# Point mutations in a minibinder against a bacterial MPN domain protein

The target was a bacterial MPN domain-containing protein, and the sequence used may represent a single domain of it.

Target sequence: MAEMRFLDREHFRVMLLNTKNQVLRIETVSIGTLSSSQVHPRELFKFAVKNSAAAIILVHNHPSGEPTPSREDIDITGRLADAGKIMGIEVLDHIIIGDGKFVSFKEKGLL

The site was a largely hydrophobic stretch of β-strands, bordered by loops and a helix that carried polar and charged side chains. The binder was a helical minibinder of 86 residues.

Starting binder sequence: MTEEEIKEIYKRMPKEMKKYIKALAKRAKGGGKDKKRHRRIIIAIIFAYVIMTQGIKPDEKVIKELNKAVMKIVKKLLEEEEKKEQ

The two are predicted to dock like this:
């Protein structure tokens, strides 16, 4: 039995980090299939700026247990990374959590 | 959630995930901007694993405890990788 206690649906979250390697905040940006969800760079970076983030990391799960990035995952990540470059708040990585497996966009060269 | 619980969750992380964390720790020994960047990614991976697999609502109190525990885990990890490289 897979341990997906509160994550029966996709949760897309942003982690805000300061310059001291501390996580400041973790915000759930959307719940539900990411392909049907809308993640707006304006709203995400408004939150990051408000909380004085130096960098961010994107996190979500695939309830299927398979962490392979979808087309939407890749597209959203690219858009946020581009916005981050302009805003001066680097998107350091995007981590997808599956069942005993994970994907790091940075490790896979997708960031 | 206690520091001990967080350490036990880290011990149970998948081998591939721990292998990647160790590779990042090895690269973090380069110093400067690379060290800081890799440390932040390691911290965030452990945070991500804990909150996403344990059904945790990441409120302010939980984040505070996680920061404490994860910083200790990362410190130990970096020290261990330093010894191995000689």
């Amino acid at each position: 039995m897979a341990e997906m206690r509160f994550l029966d649906r996709e949760h897309f979250r942003v982690m805000l980090l300061n310059t001291k390697n501390q996580v400041l905040r973790i915000e759930t940006v959307s719940i539900g299939t990411l392909s049907s969800s809308q993640v707006h760079p304006r709203e995400l970076f408004k939150f990051a700026v408000k909380n004085s983030a130096a960098a961010i990391i994107l996190v979500h799960n695939h309830p299927s247990g398979e962490p392979t990035p979808s087309r939407e995952d890749i597209d959203i990540t690219g858009r946020l990374a581009d916005a981050g470059k302009i805003m001066g708040i680097e998107v350091l990585d995007h981590i997808i959590i599956g069942d005993g497996k994970f994907v790091s966009f940075k490790e896979k060269g997708l960031l | 959630m206690t520091e001990e619980e967080i350490k036990e969750i880290y011990k149970r992380m998948p081998k591939e995930m721990k292998k990647y964390i160790k590779a990042l720790a090895k690269r973090a020994k380069g110093g400067g901007k690379d060290k800081k960047r890799h440390r932040r990614i390691i911290i965030a991976i452990i945070f991500a694993y804990v909150i996403m697999t344990q059904g945790i609502k990441p409120d302010e109190k939980v984040i505070k405890e996680l920061n404490k525990a994860v910083m200790k885990i990362v410190k130990k990890l970096l020290e261990e990788e330093e010894k191995k490289e000689q």

All structures and binding outcomes here were computed by a predictive model, and none was measured.

In the starting design, binder helix 3 lay across the strands, setting A44, I45, F47, A48, I51 and M52 against a surface that included target M15, I26, I57, V59, I95 and I97. On one flank, M17 and Y20 of binder helix 2 met target F102. On the other, I63 and N67 of binder helix 4 lay along the target segment from Q22 to I26. Each mutant was made from the best design so far and compared with it.

## G55N

Carrying G55N, the binder was predicted to bind much as the starting design did. G55, in the loop after helix 3, only grazed target F6, and the asparagine grazed target L7 instead. Its amide found no hydrogen-bond partner on the target, which may explain the lack of effect. The mutation was not kept.

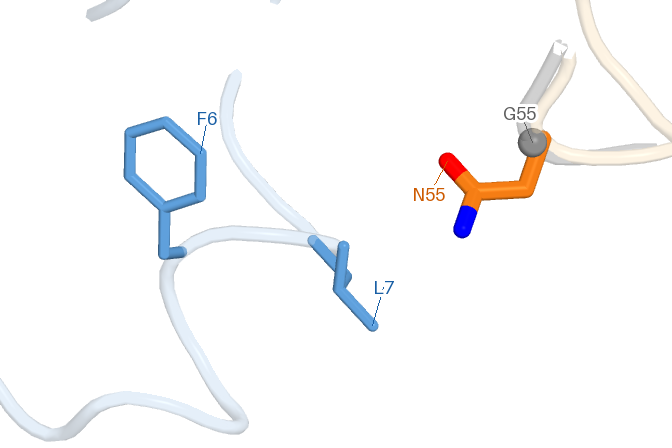
Binder G55N near target F6 and L7, with the old residue in gray, the new side chain in orange and target residues in blue. Only one of the repeated predictions is pictured each time, with dashes for its possible hydrogen bonds; some don't hold up in repeat predictions, and the text doesn't count them.

## P14I

P14I left the binder's predicted hold on the target looser than in the starting design. The loop proline had rested against target G100, whereas isoleucine made no lasting contact.

Elsewhere, binder Y20 lost its packing with target S104 and E107, and binder R40 lost its hydrogen bond to the target N18 backbone. New contacts did not compensate: a salt bridge from binder R27 to target E107, and packing of binder I45 and A48 against target F102 and I95, respectively. Proline restricts the backbone, so it may have helped position helix 2. P14 stayed.

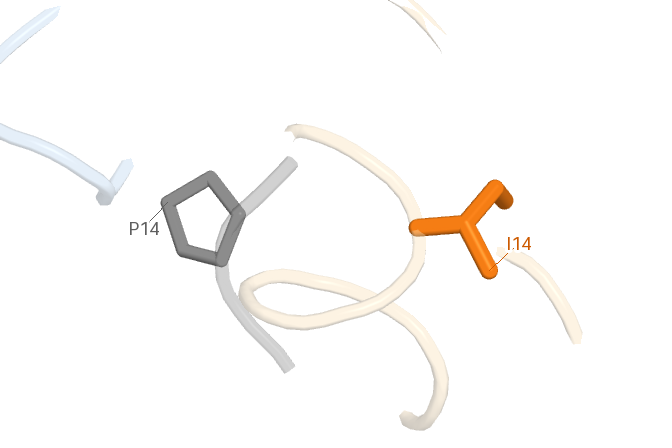
Binder P14I, with the old binder laid onto the new pose and no target residue near enough to draw.

## K36E

The bottom line on K36E was that predicted binding was unaffected. In helix 3, K36 had brushed target loop residues T19 and N21. Glutamate formed a hydrogen bond to N21, but binder R40 lost its bond to the target N18 backbone. One polar contact may simply have offset the other, and the mutation was set aside.

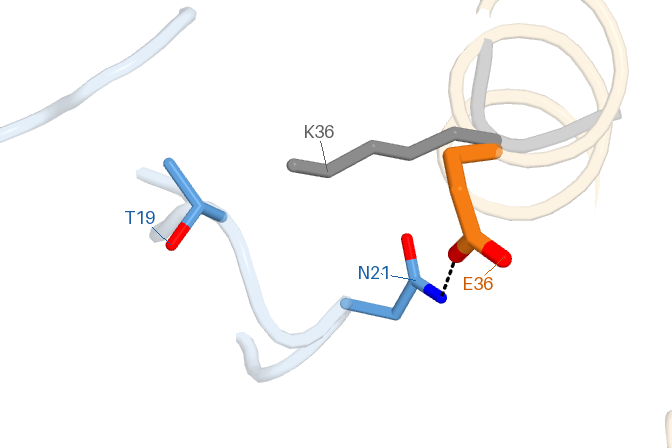
Binder K36E beside target T19 and N21.

## K36L

In silico, the K36L mutant's affinity was on par with that of the starting design. Leucine made only glancing contact with target N21. Positive, negative and hydrophobic side chains had now fared alike here, suggesting that this position contributed little. Lysine was retained.

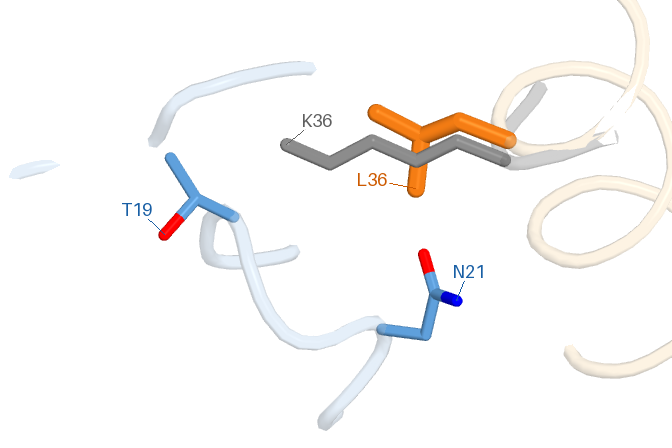
Binder K36L beside target T19 and N21.

## E16M

With E16M on the binder, computed binding was flat against the starting design. This helix 2 residue only skimmed target F102, whether as glutamate or as methionine. Methionine can pack well against an aromatic ring, but it apparently sat too far away to do so, and it was not adopted.

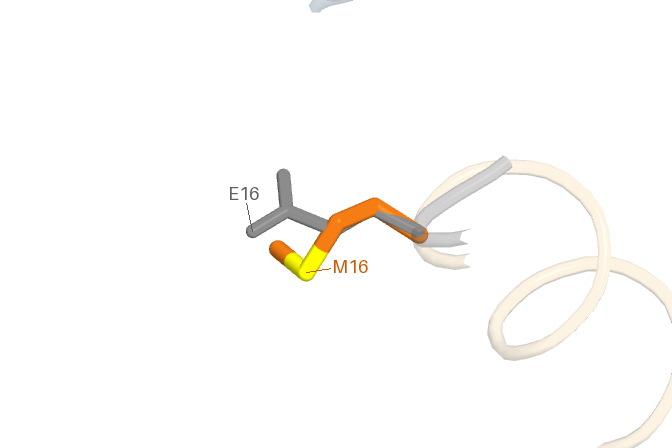
Binder E16M, with no target residue near enough to draw.

## A44G

Following A44G, the complex was predicted to be more stable than with the starting design. A44, in helix 3, had pressed against target strand residue I57. Glycine made only light contact with target I57 and M15, while binder A48, a turn along the helix, gained packing against target I95.

Glycine usually costs helix stability, but removing the methyl group may have let this helix settle better onto the strands. The A48 contact was unlikely to be the whole explanation, since it had also appeared with P14I. The A44G mutant became the best design so far.

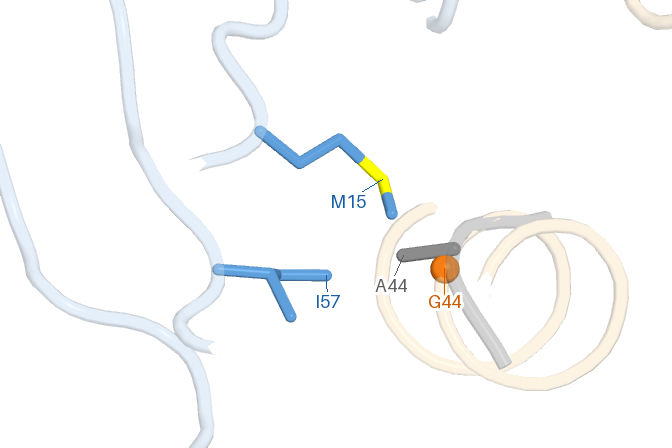
Binder A44G facing target M15 and I57.

## M52I

Carrying M52I, the binder was expected to be no stronger or weaker than the A44G design. M52, late in helix 3, had reached target R13, V59, H60, N61 and I97. The shorter, branched isoleucine kept only V59 and I97. Binder A48 also lost target I95, while binder Y20 gained a hydrogen bond to target S104. The contacts with V59 and I97 may therefore have been the useful part of methionine's reach. M52 was retained.

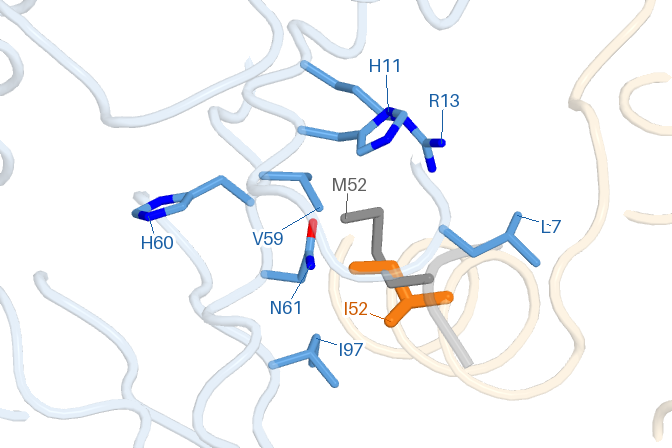
Binder M52I among target L7, H11, R13, V59, H60, N61 and I97.

## I51R

I51R left the modelled hold on the target far looser than in the best design so far. I51, in helix 3, had lain against target I26. Arginine preserved that contact but brought a positive charge close to target R13, making repulsion a likely cause of the decline.

Packing also suffered along the helix, as binder R40, F47 and A48 lost target L17, M15 and I95, respectively. Binder Y20 gained hydrogen bonds to target D93 and S104, and binder M52 reached target M4, but these did not make up the loss. The mutation was discarded.

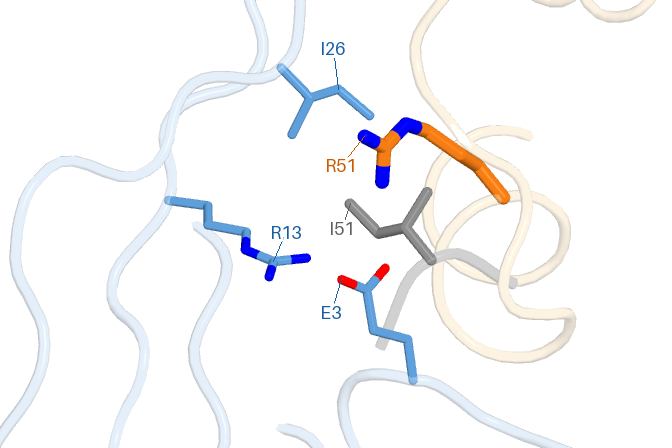
Binder I51R near target E3, R13 and I26.

## G55D

For G55D, the bottom line was no predicted change from the A44G design. In this background the loop glycine had no persistent target contact, while aspartate lay against target E3 and F6. Any benefit from that packing may have been offset by placing an acid near a glutamate. Like asparagine before it, aspartate was tolerated but not carried forward.

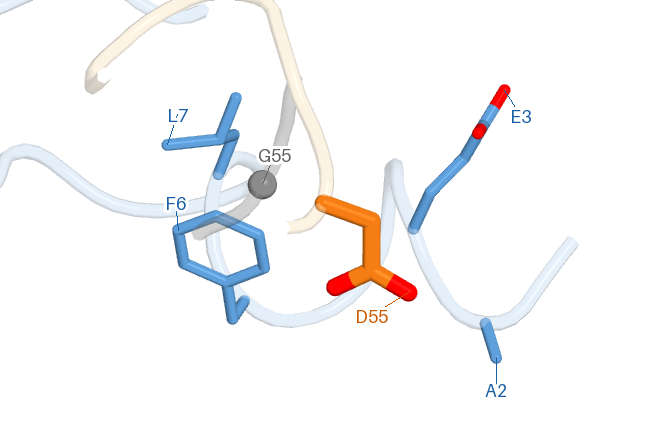
Binder G55D near target A2, E3, F6 and L7.

## R39K

The R39K mutant's in silico affinity matched that of the best design so far. Both arginine and lysine at this helix 3 position only brushed target N21. The swap preserved the charge and altered no substantial contact, consistent with the level result. R39 stayed.

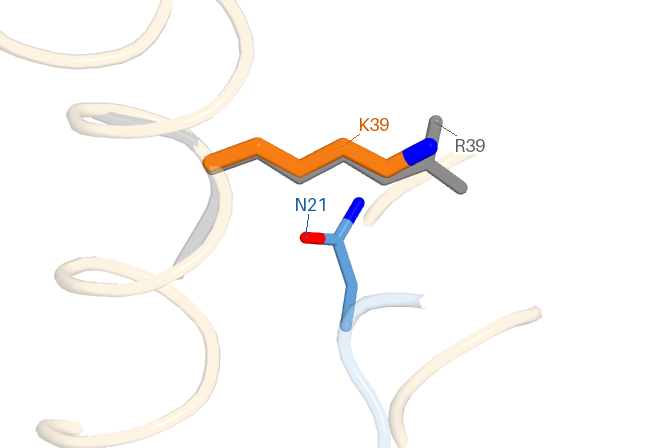
Binder R39K beside target N21.

## M17L

With M17L on the binder, predicted binding was down relative to the A44G design. Leucine in helix 2 still met target F102, as methionine had. Binder A48 lost target I95, and binder Y20 gained a hydrogen bond to target S104, but the same exchange had been harmless with M52I. The contacts thus did not explain the decline, although leucine's branched shape may have fitted less well than flexible methionine. The mutation was dropped.

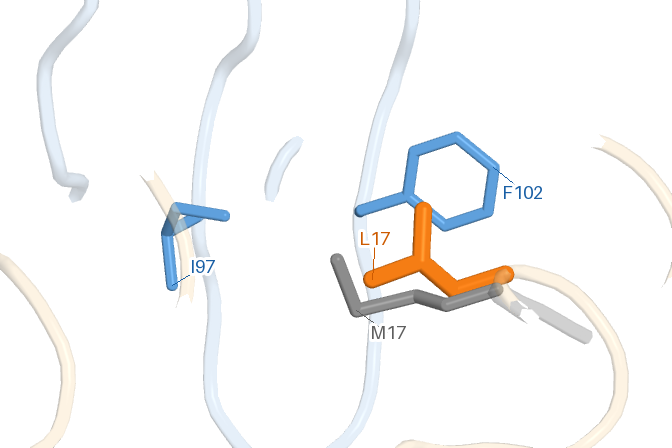
Binder M17L near target I97 and F102.

## R40L

Following R40L, the modelled complex was more stable than with A44G alone. R40, in helix 3, had lain against target L17 and L92 while hydrogen bonding to target N21 and the N18 backbone. Leucine gave up those bonds, kept L17 and L92, and made packing contact with N21. Farther away, binder M52 reached target L7, and the backbone of binder I56 gained a hydrogen bond to target R13.

A patch lined by target leucines plausibly suited a hydrophobic side chain better than a charged one, which is costly to strip of water. R40L was carried forward with A44G as the best design so far.

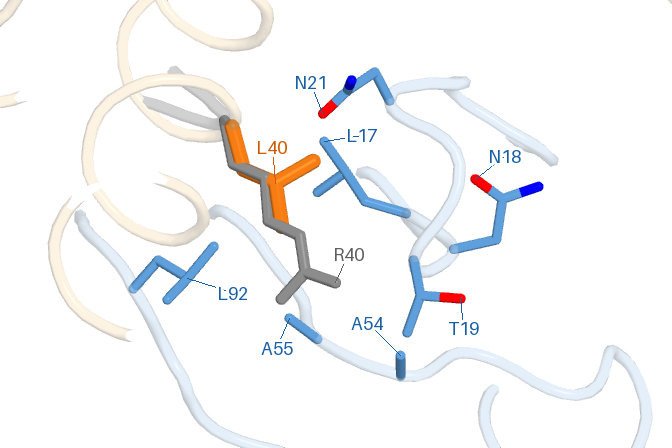
Binder R40L among target L17, N18, T19, N21, A54, A55 and L92.

## M17A

Carrying M17A, the binder was predicted to be about as strong as the design with A44G and R40L. Alanine still touched target F102, and binder P14 and I45 gained contacts with target K101 and F102, respectively. Binder I56 lost its backbone bond to target R13, and binder I63 lost target I26.

A large side chain therefore seemed unnecessary at position 17. Leucine's problem may have been its shape, though it was tested before R40L was present. M17 was retained.

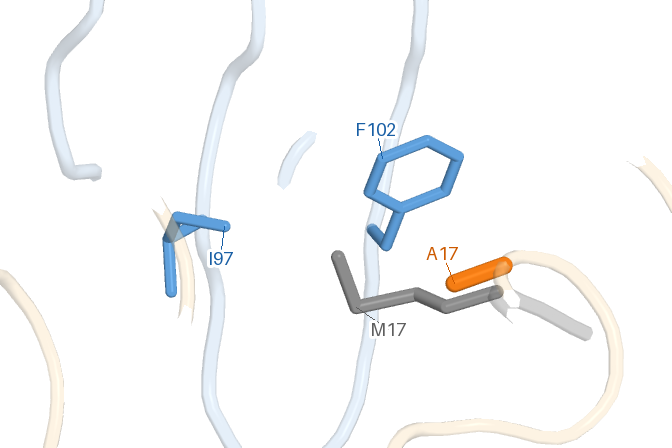
Binder M17A near target I97 and F102.

## G30L

G30L left the computed hold on the target as it was in the best design so far. Neither glycine nor leucine at this helix 2 position made sustained contact with the target, so the added hydrophobic surface presumably had nothing to bind. It was not kept.

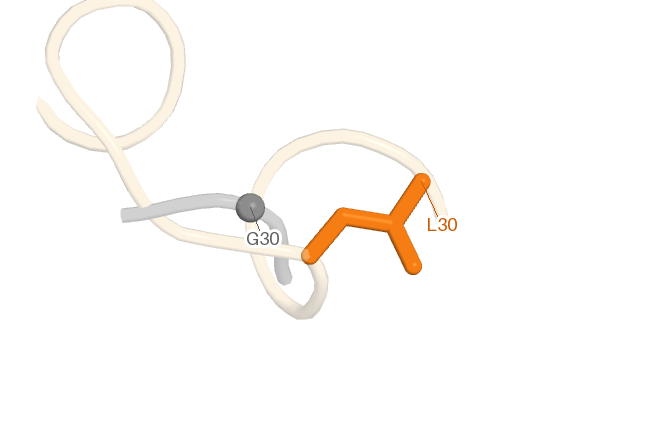
Binder G30L, with no target residue near enough to draw.

## Y49F

On Y49F, the bottom line was that predicted binding stayed level with the best design so far. Y49, in helix 3, had lightly touched target M4 and I97, and phenylalanine kept only the faint I97 contact. The hydroxyl had made no hydrogen bond to the target, which probably made it dispensable. Tyrosine stayed.

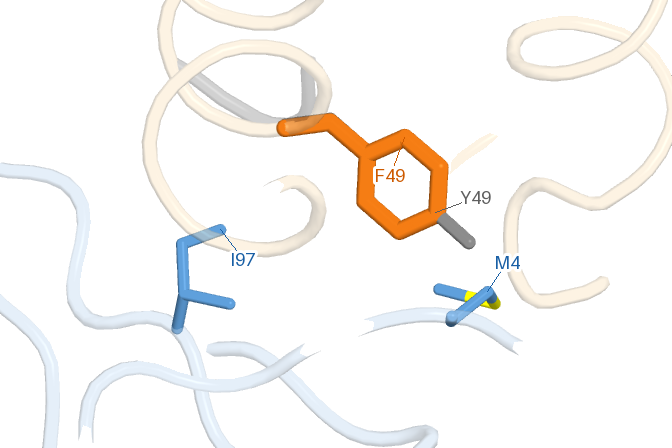
Binder Y49F near target M4 and I97.

## E60D

In silico, the E60D mutant's affinity was comparable to that of the best design so far. Neither acid at this helix 4 position engaged the target consistently, so shortening the side chain probably mattered little to the interface. The mutation was not adopted.

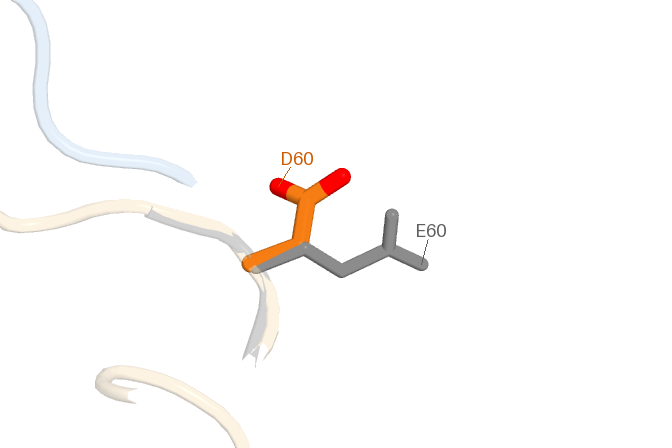
Binder E60D, with no target residue near enough to draw.

## The resulting design

The best design overall carried A44G and R40L. It was predicted to bind far better than the starting design, and its interface was modelled with confidence.

Final binder sequence: MTEEEIKEIYKRMPKEMKKYIKALAKRAKGGGKDKKRHRLIIIGIIFAYVIMTQGIKPDEKVIKELNKAVMKIVKKLLEEEEKKEQ

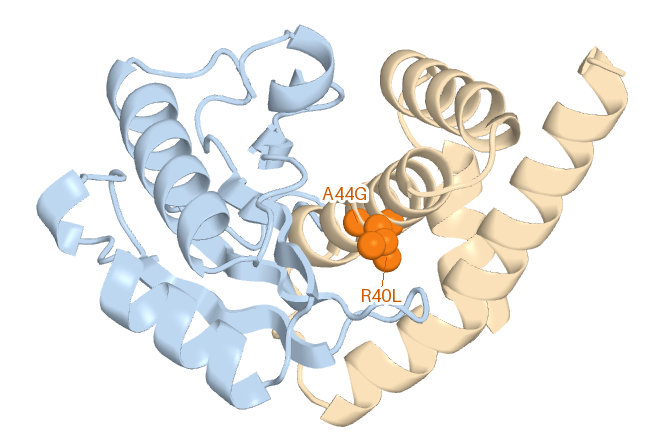
The whole final complex, with the target in pale blue, the binder in pale orange and the A44G and R40L positions as orange spheres.

## What this target wants from a binder

The predictions favored a hydrophobic helix face fitted closely to the target's strands. At binder position 40, they preferred leucine against target L17 and L92 to a hydrogen-bonding arginine. At position 44, opposite target I57, they preferred glycine to alanine. Isoleucine suited position 51 beside target I26, and either methionine or isoleucine served at position 52 over target V59 and I97.

Binder I41, I43, I45, F47 and A48 completed that face. Around it, binder R37 formed a salt bridge with target E90, binder Y20 lay against target F102, and binder I63 and N67 held the segment around target V23. These positions were never mutated, so their value was inferred from contacts alone.

The predictions argued most strongly against arginine at binder position 51, probably because of its charge near target R13. They also favored proline over isoleucine at position 14 and disfavored leucine at position 17, where methionine or alanine was acceptable. The substitutions tried at peripheral binder positions 16, 30, 36, 39, 49, 55 and 60 made little difference, even when they added a contact. The predicted gains came from adjusting the size and polarity of residues already seated in the interface.